# Mutating a nanobody against a DUF971 domain-containing protein

The target was a DUF971 domain-containing protein from a Dehalococcoidia bacterium.

Target sequence: MPHDNTISAIALNDGAVTITWADDTVSTLSAQYLRVNCACAECVEEWTNRKLLDPATVPTNLQAEDYLMVGKYAVQFLWSDGHYTGIYPFDMLRSLVDRQAASG

Starting nanobody, numbered sequentially along the chain: DVQLVESGGGLVQPGGSLRLSCAYSGSTSKIKIIDWYRQAPGKERELVAGIQRLRRLGADSTNYADSVKGRFTISRDSAKNTVYLQMNSLKPEDTAVYYCNAVAMTSRGIGPYWGQGTQVTVSS

Structure prediction before any mutation:
Amino acid sequence: MPHDNTISAIALNDGAVTITWADDTVSTLSAQYLRVNCACAECVEEWTNRKLLDPATVPTNLQAEDYLMVGKYAVQFLWSDGHYTGIYPFDMLRSLVDRQAASG
Amino acid sequence: DVQLVESGGGLVQPGGSLRLSCAYSGSTSKIKIIDWYRQAPGKERELVAGIQRLRRLGADSTNYADSVKGRFTISRDSAKNTVYLQMNSLKPEDTAVYYCNAVAMTSRGIGPYWGQGTQVTVSS
Repeated sequence: MPHDNTISAIALNDGAVTITWADDTVSTLSAQYLRVNCACAECVEEWTNRKLLDPATVPTNLQAEDYLMVGKYAVQFLWSDGHYTGIYPFDMLRSLVDRQAASG
Repeated sequence: DVQLVESGGGLVQPGGSLRLSCAYSGSTSKIKIIDWYRQAPGKERELVAGIQRLRRLGADSTNYADSVKGRFTISRDSAKNTVYLQMNSLKPEDTAVYYCNAVAMTSRGIGPYWGQGTQVTVSS
């Protein structure tokens, strides 16, 4: 069965984003971690996947200022550094949660 | 939707001053960022100055391109739904069409709305 990572709720916390999944499990991602991992065309070169965003330019006190659900499959965030072009599919958010937990 | 109308452009001598206005209307509570961009003939559009309301801080954050810092000031009058760009010590290289840009929360996503621009010409 394809992995279905439907999100039922998002909360914006101090320096963090809290995701409630459809199965009622809860994940928390740091805002800086999410921002550094933005995959939009300004942050990642489309054809090569080369990272255009320098992680050192992302403030340690970065906040998610707002968000919008995109269809039933993704989230778009507005960041406190003014960046807004990133669209995060739910599957990508699950992958980011898993990677954050593995790194400790 | 959001509409933006720029005004205040014109011809000015080097060292002079102008104040540009960006009047915004429509779904104004959805607007999160207002920026000024400029585009000189044959050049790419570049960010000049921006103002963003940071909800957690309850305050506006401003930013400026290095080429205009100390000479240009962005400000907001929320009661008039207007953002201003005060341009002092103008140089010939400031000659460009100046555009107001709004980043707004819409049902189709977070995205930009553009005004039609106002010409600024700095020439003796």

All structures and binding effects here were computed, and would need experiments to confirm them.

## 1. Ile33Thr and Arg55Thr

The nanobody's Ile33, in CDR1, rested against target Gly82, while Arg55, in CDR2, hydrogen-bonded through its backbone to target Glu65. With threonine at both positions, the target was predicted to be held far more weakly than by the starting design. No reliable pose emerged, and the two mutations could not be judged separately.

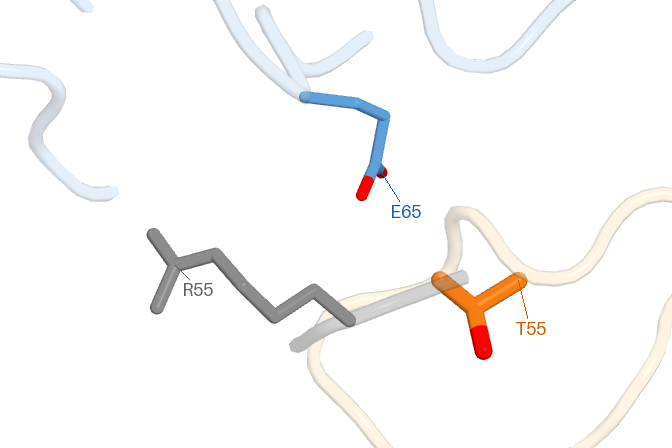
Arg55Thr, overlaid on the earlier pose near target Glu65, with the old side chain gray, the new one orange and target residues blue. Each close-up shows one of several predicted models, with close polar atoms joined by dashes; the text follows the consensus of the predictions, so the two can differ.

## 2. Gln52Ala and Pro112Leu

Gln52, in CDR2, hydrogen-bonded to the target backbone at Trp79 and Gly82, and Pro112, in CDR3, lay against target Tyr84. The running best remained by far the better predicted binder. The mutant could not be placed with confidence. Alanine cannot make side-chain hydrogen bonds and leucine lacks proline's rigid ring, so either loss may have mattered.

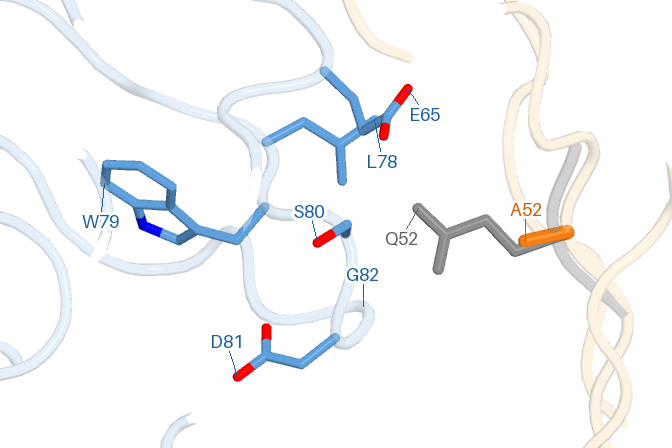
Gln52Ala, overlaid on the earlier pose near target Trp79, Ser80 and Gly82.

## 3. Leu54Pro

Leu54, in CDR2, contacted target Glu65 and Ser80. Proline was modeled in its place, and it appeared to impair binding severely. The pose became uncertain, perhaps because proline, which removes a backbone NH and restricts the chain's angles, distorted the loop.

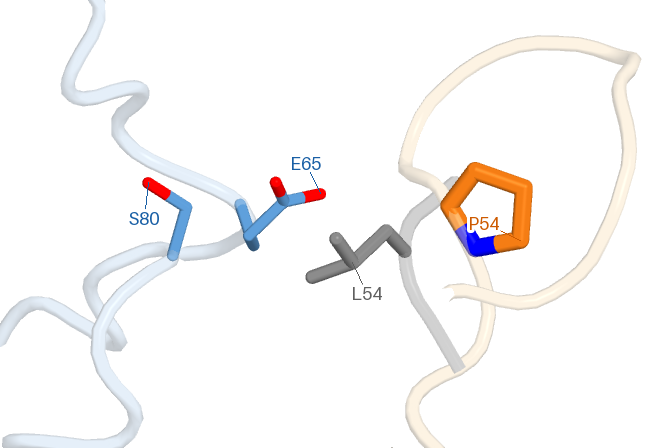
Leu54Pro beside target Glu65 and Ser80.

## 4. Ile110Leu and Pro112Thr

Ile110, in CDR3, nestled among target Gln76, Phe77, Leu78 and Tyr84, its backbone hydrogen-bonded to Gln76. Pro112 leaned on the same tyrosine. In this mutant, predicted recognition of the target was far poorer than in the running best, with no dependable pose. Leucine branches farther from the backbone than isoleucine and might have fitted less well, but losing the proline could equally have been responsible.

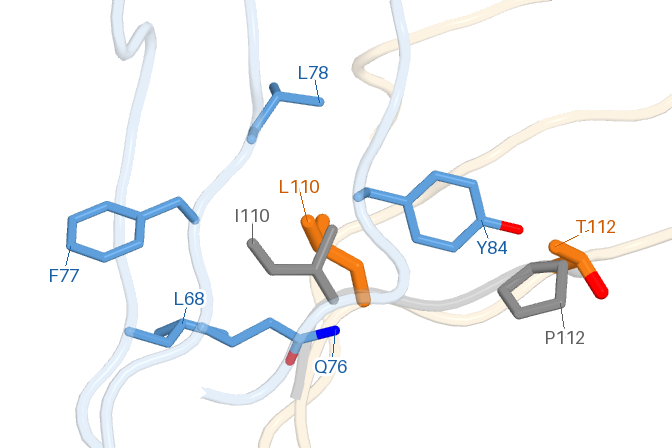
Ile110Leu and Pro112Thr with target Gln76, Phe77, Leu78 and Tyr84.

## 5. Leu54Lys and Ile110His

This mutant replaced the leucine beside target Glu65 and Ser80 and the isoleucine against target Phe77, Leu78 and Tyr84. The change seemed to hurt predicted binding badly, and left the new contacts unresolved. A flat, polar histidine plausibly suited that largely hydrophobic patch poorly, although its effect was not isolated.

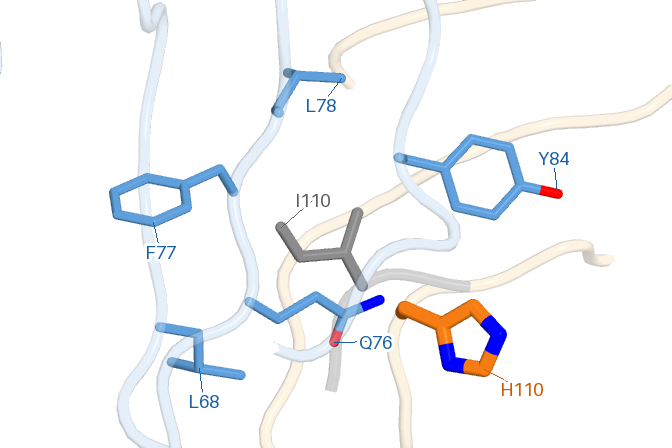
Ile110His, overlaid on the earlier pose among target Phe77, Leu78 and Tyr84.

## 6. Thr106Tyr

Thr106, in CDR3, only grazed target Leu68. Were tyrosine adopted, the expected hold on the target would be far weaker. No trustworthy pose resulted, and so slight an original contact did not explain the loss. The large ring may have crowded the interface or reshaped the loop.

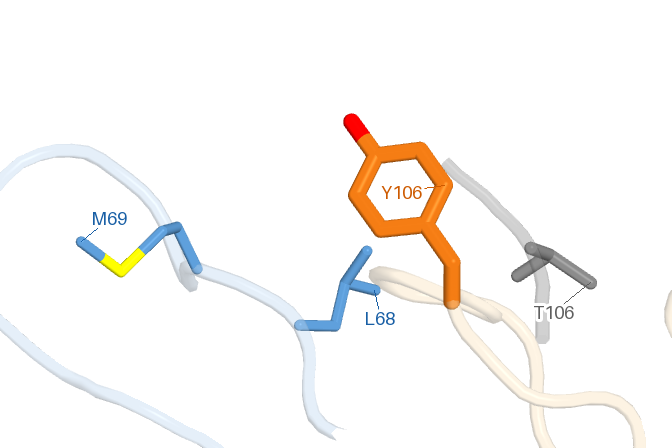
Thr106Tyr, overlaid on the earlier pose near target Leu68 and Met69.

## 7. Ile33Ser and Gly111Glu

Ile33 covered target Gly82, while Gly111, in CDR3, just brushed target Tyr84. Against this pair, the running best was predicted to be much the better binder. The mutant's placement was uncertain. Serine may have offered too little hydrophobic surface, or glutamate may have brought an unwelcome charge toward an already acidic site.

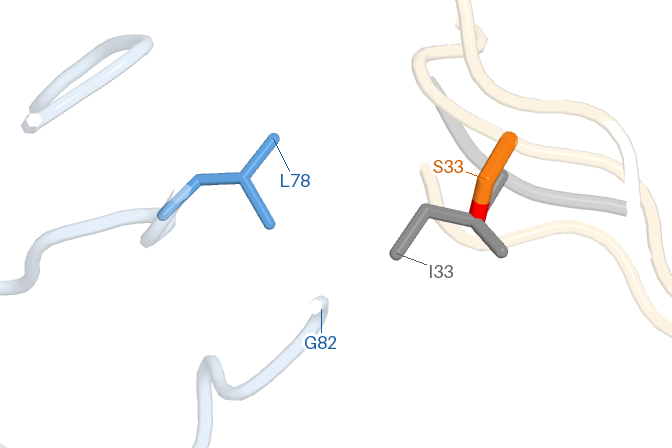
Ile33Ser beside target Leu78 and Gly82.

## 8. Arg56Gly

Arg56, in CDR2, hydrogen-bonded to target Gln63 and the backbone of Leu12 and Asn13, and lay along target Asn13, Asp14 and Gln63. Modeled as glycine, it appeared to impair binding greatly, and no convincing pose remained. Removing the whole side chain probably cost packing and made the loop more flexible.

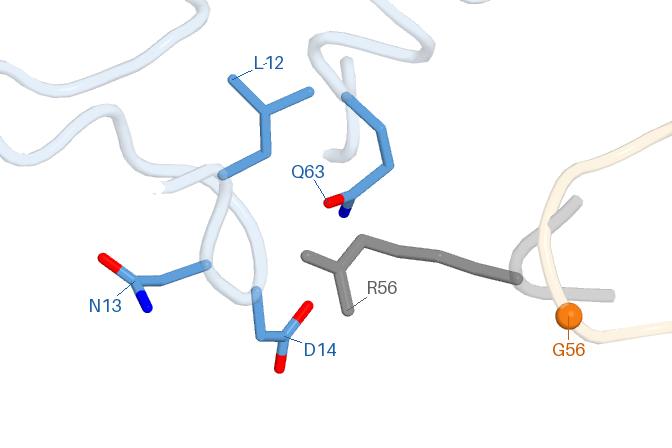
Arg56Gly, overlaid on the earlier pose near target Leu12, Asn13, Asp14 and Gln63.

## 9. Arg56Leu and Gly111Leu

Leucines replaced both that arginine, with its bonds to target Leu12, Asn13 and Gln63, and the glycine near target Tyr84. Predicted recognition was greatly improved, and this mutant became the running best.

Leu56 still packed against target Asp14 and Gln63. The neighboring Arg55 now contacted target Leu12 and hydrogen-bonded to the target backbone at Asn13 and Ala64. Gln52 lost its bond to target Gly82, and Leu111 made no consistent contact. Leu56 may have preserved the packing while Arg55 took over the polar role, though Leu111 could have contributed by shaping CDR3.

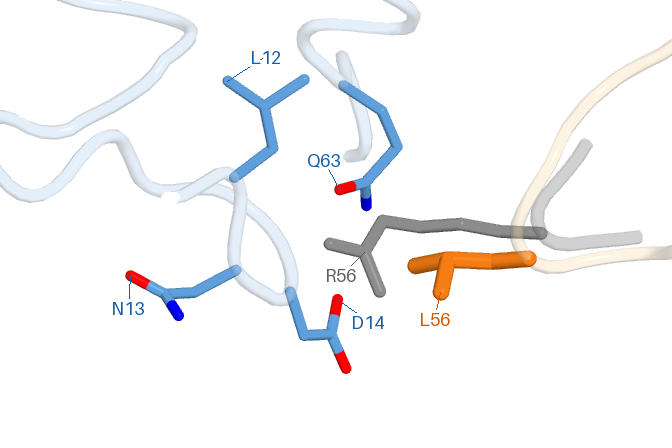
Arg56Leu with target Leu12, Asn13, Asp14 and Gln63.

## 10. Val103Pro

Val103, in CDR3, sat against target Tyr84. The change to proline seemed very damaging to computed binding, and gave no reliable pose. Since both residues are small and nonpolar, a disturbed backbone was the likelier cause.

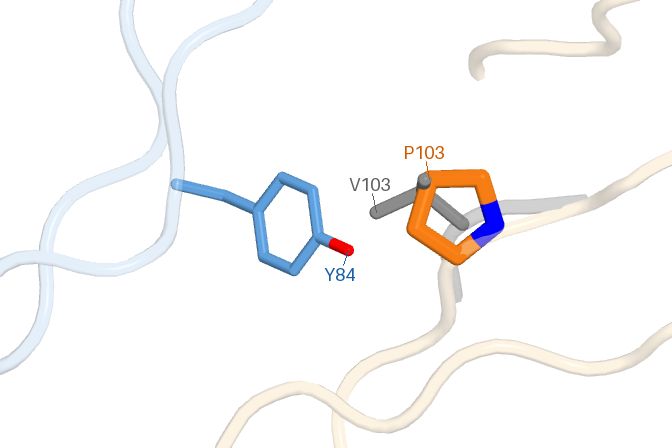
Val103Pro, overlaid on the earlier pose beside target Tyr84.

## 11. Gln52Asn

In the running best, Gln52 still hydrogen-bonded to the backbone of target Trp79. With asparagine there, the target was predicted to be held far more weakly. The complex was too uncertain to read contacts from, but the same amide on a side chain one carbon shorter may have fallen short of the target.

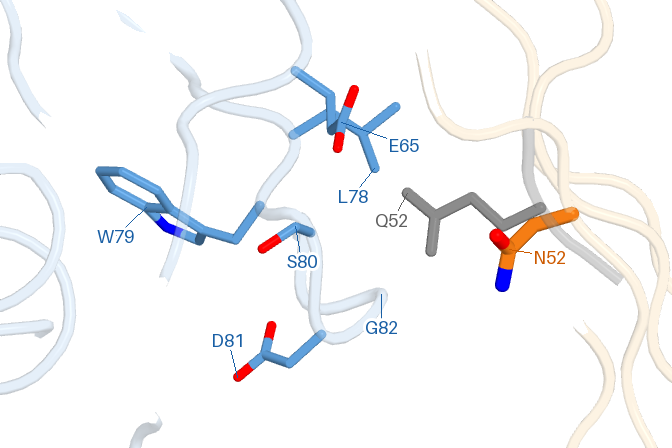
Gln52Asn near target Trp79, Ser80 and Gly82.

## 12. Gln52Arg and Leu54Lys

Basic residues replaced the glutamine bonded to target Trp79 and the leucine against target Glu65 and Ser80. The running best was outperformed in predicted binding, and both mutations were carried forward.

Arg52 hydrogen-bonded to the target backbone at Ser80 and Asp81 and rested on Gly82, while Lys54 only skimmed target Glu65. Long, positive side chains plausibly complemented the target's acidic Glu65 and Asp81, though neither mutation could be credited alone. Lysine's acceptance here also cast more suspicion on Ile110His in mutant 5.

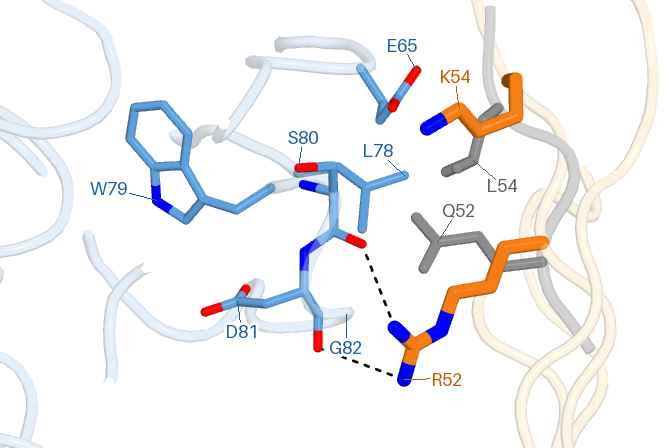
Gln52Arg and Leu54Lys with target Glu65, Ser80, Asp81 and Gly82.

## 13. Arg52Ser and Leu56Gln

Arg52 engaged the target loop from Ser80 to Gly82, and Leu56 lay against target Asp14 and Gln63. Serine and glutamine were modeled together, and appeared to impair binding.

Ser52 had no lasting contact with the target. Gln56 hydrogen-bonded to target Asp14, and Lys54 gained a bond to the backbone of target Ser80. These bonds, which must compete with water, apparently did not repay the lost reach, charge or packing.

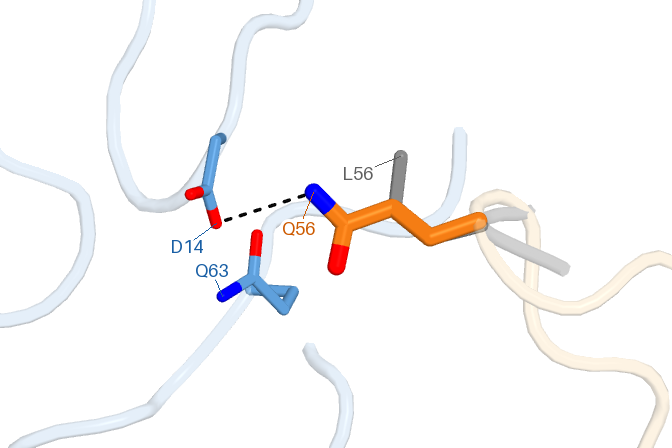
Leu56Gln beside target Asp14 and Gln63.

## 14. Arg53Tyr

Arg53, in CDR2, made only glancing contact with target Glu65. In the tyrosine mutant, predicted recognition was improved over the running best, so the mutation was kept.

Tyr53 touched Glu65 just as lightly, but Lys54 gained a hydrogen bond to the backbone of target Ser80. The benefit was probably indirect, perhaps because replacing one of four consecutive basic residues let CDR2 settle differently.

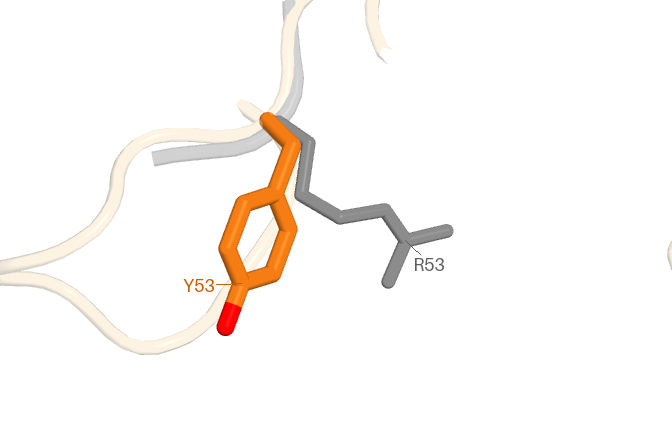
Arg53Tyr, with no target residue close enough to be drawn.

## 15. Val103Ser and Ile110Asn

Val103 and Ile110 both met target Tyr84, and Ile110 also contacted target Leu68, Gln76, Phe77 and Leu78. The double change seemed to hurt predicted binding severely. No pose could be trusted, but two polar side chains were presumably poor cover for this hydrophobic surface.

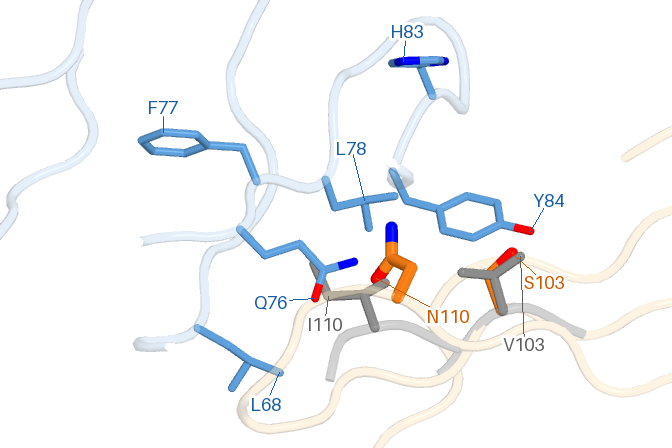
Ile110Asn and Val103Ser, overlaid on the earlier pose near target Leu68, Leu78 and Tyr84.

## 16. Ile33Val and Arg52Tyr

Ile33 still rested on target Gly82, whereas Arg52 by now only grazed target Asp81 and Gly82. Were both mutations adopted, the expected hold on the target would be much weaker.

Tyr52 took over the contact with Gly82, Val33 merely brushed target Leu78, and Arg55 lost its packing against target Glu65. Valine may have been too short, or the rigid tyrosine ring may have displaced CDR2.

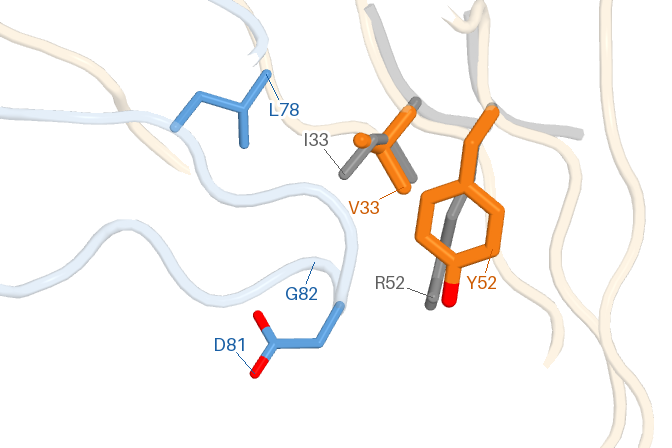
Arg52Tyr and Ile33Val with target Leu78, Asp81 and Gly82.

## 17. Leu56Tyr and Ile110Met

Leu56 touched target Asp14 and Gln63, and Ile110 occupied the patch around target Leu78. The running best stayed far ahead as a predicted binder.

Tyr56 retained only the Gln63 contact. Met110 kept the backbone bond to target Gln76 and most of the packing, exchanging target Leu68 for Tyr67. Ile33 gained contact with target Leu78, but the nanobody's Met105 lost target Tyr67, and Pro112 lost target Tyr84. The longer methionine may have shifted CDR3, although Tyr56 could also have been responsible.

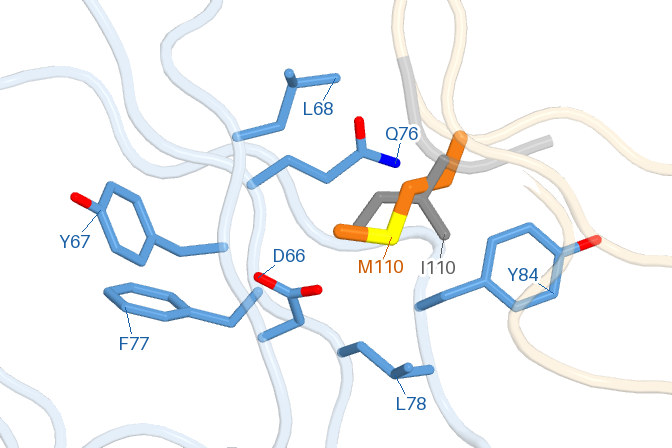
Ile110Met among target Tyr67, Leu68, Gln76, Leu78 and Tyr84.

## The best design and what the predictions favored

Mutant 14 was the best overall, carrying Gln52Arg, Arg53Tyr, Leu54Lys, Arg56Leu and Gly111Leu. It was predicted to bind far better than the starting nanobody, through a confidently modeled interface.

Final sequence: DVQLVESGGGLVQPGGSLRLSCAYSGSTSKIKIIDWYRQAPGKERELVAGIRYKRLLGADSTNYADSVKGRFTISRDSAKNTVYLQMNSLKPEDTAVYYCNAVAMTSRGILPYWGQGTQVTVSS

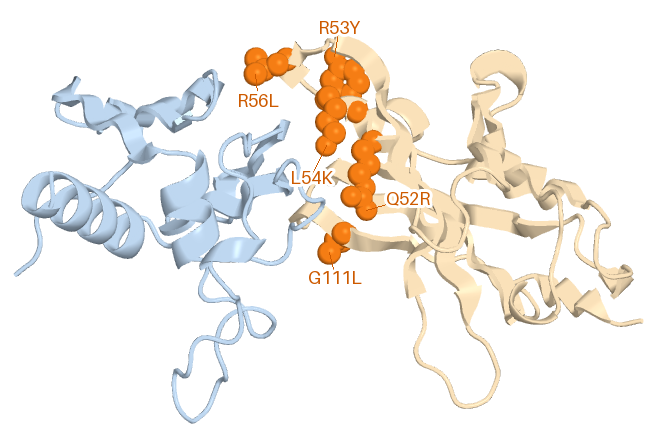
The final complex, with the target pale blue, the nanobody pale orange and side chains that differ from the start as orange spheres.

In CDR3, the predictions favored nonpolar side chains: Ile110 on the patch around target Leu78, with its backbone bonded to target Gln76, and Val103 and Pro112 against target Tyr84. In CDR1, they favored keeping Ile33 over target Gly82. Positions 33, 110 and 112, however, were only ever changed alongside another. Two contacting residues went untested: Lys32, salt-bridged to target Asp66, and Met105, lying across target Asp66, Tyr67 and Leu68.

In CDR2, they favored long basic side chains at 52, 54 and 55, the last two bonding to the target backbone, together with tyrosine at 53 and leucine at 56 against target Asp14 and Gln63. They argued against proline at 54 or 103, a shortened side chain at 52, glycine at 56, tyrosine at 106 and, on the evidence of paired mutations, polar replacements at 33, 103 and 110.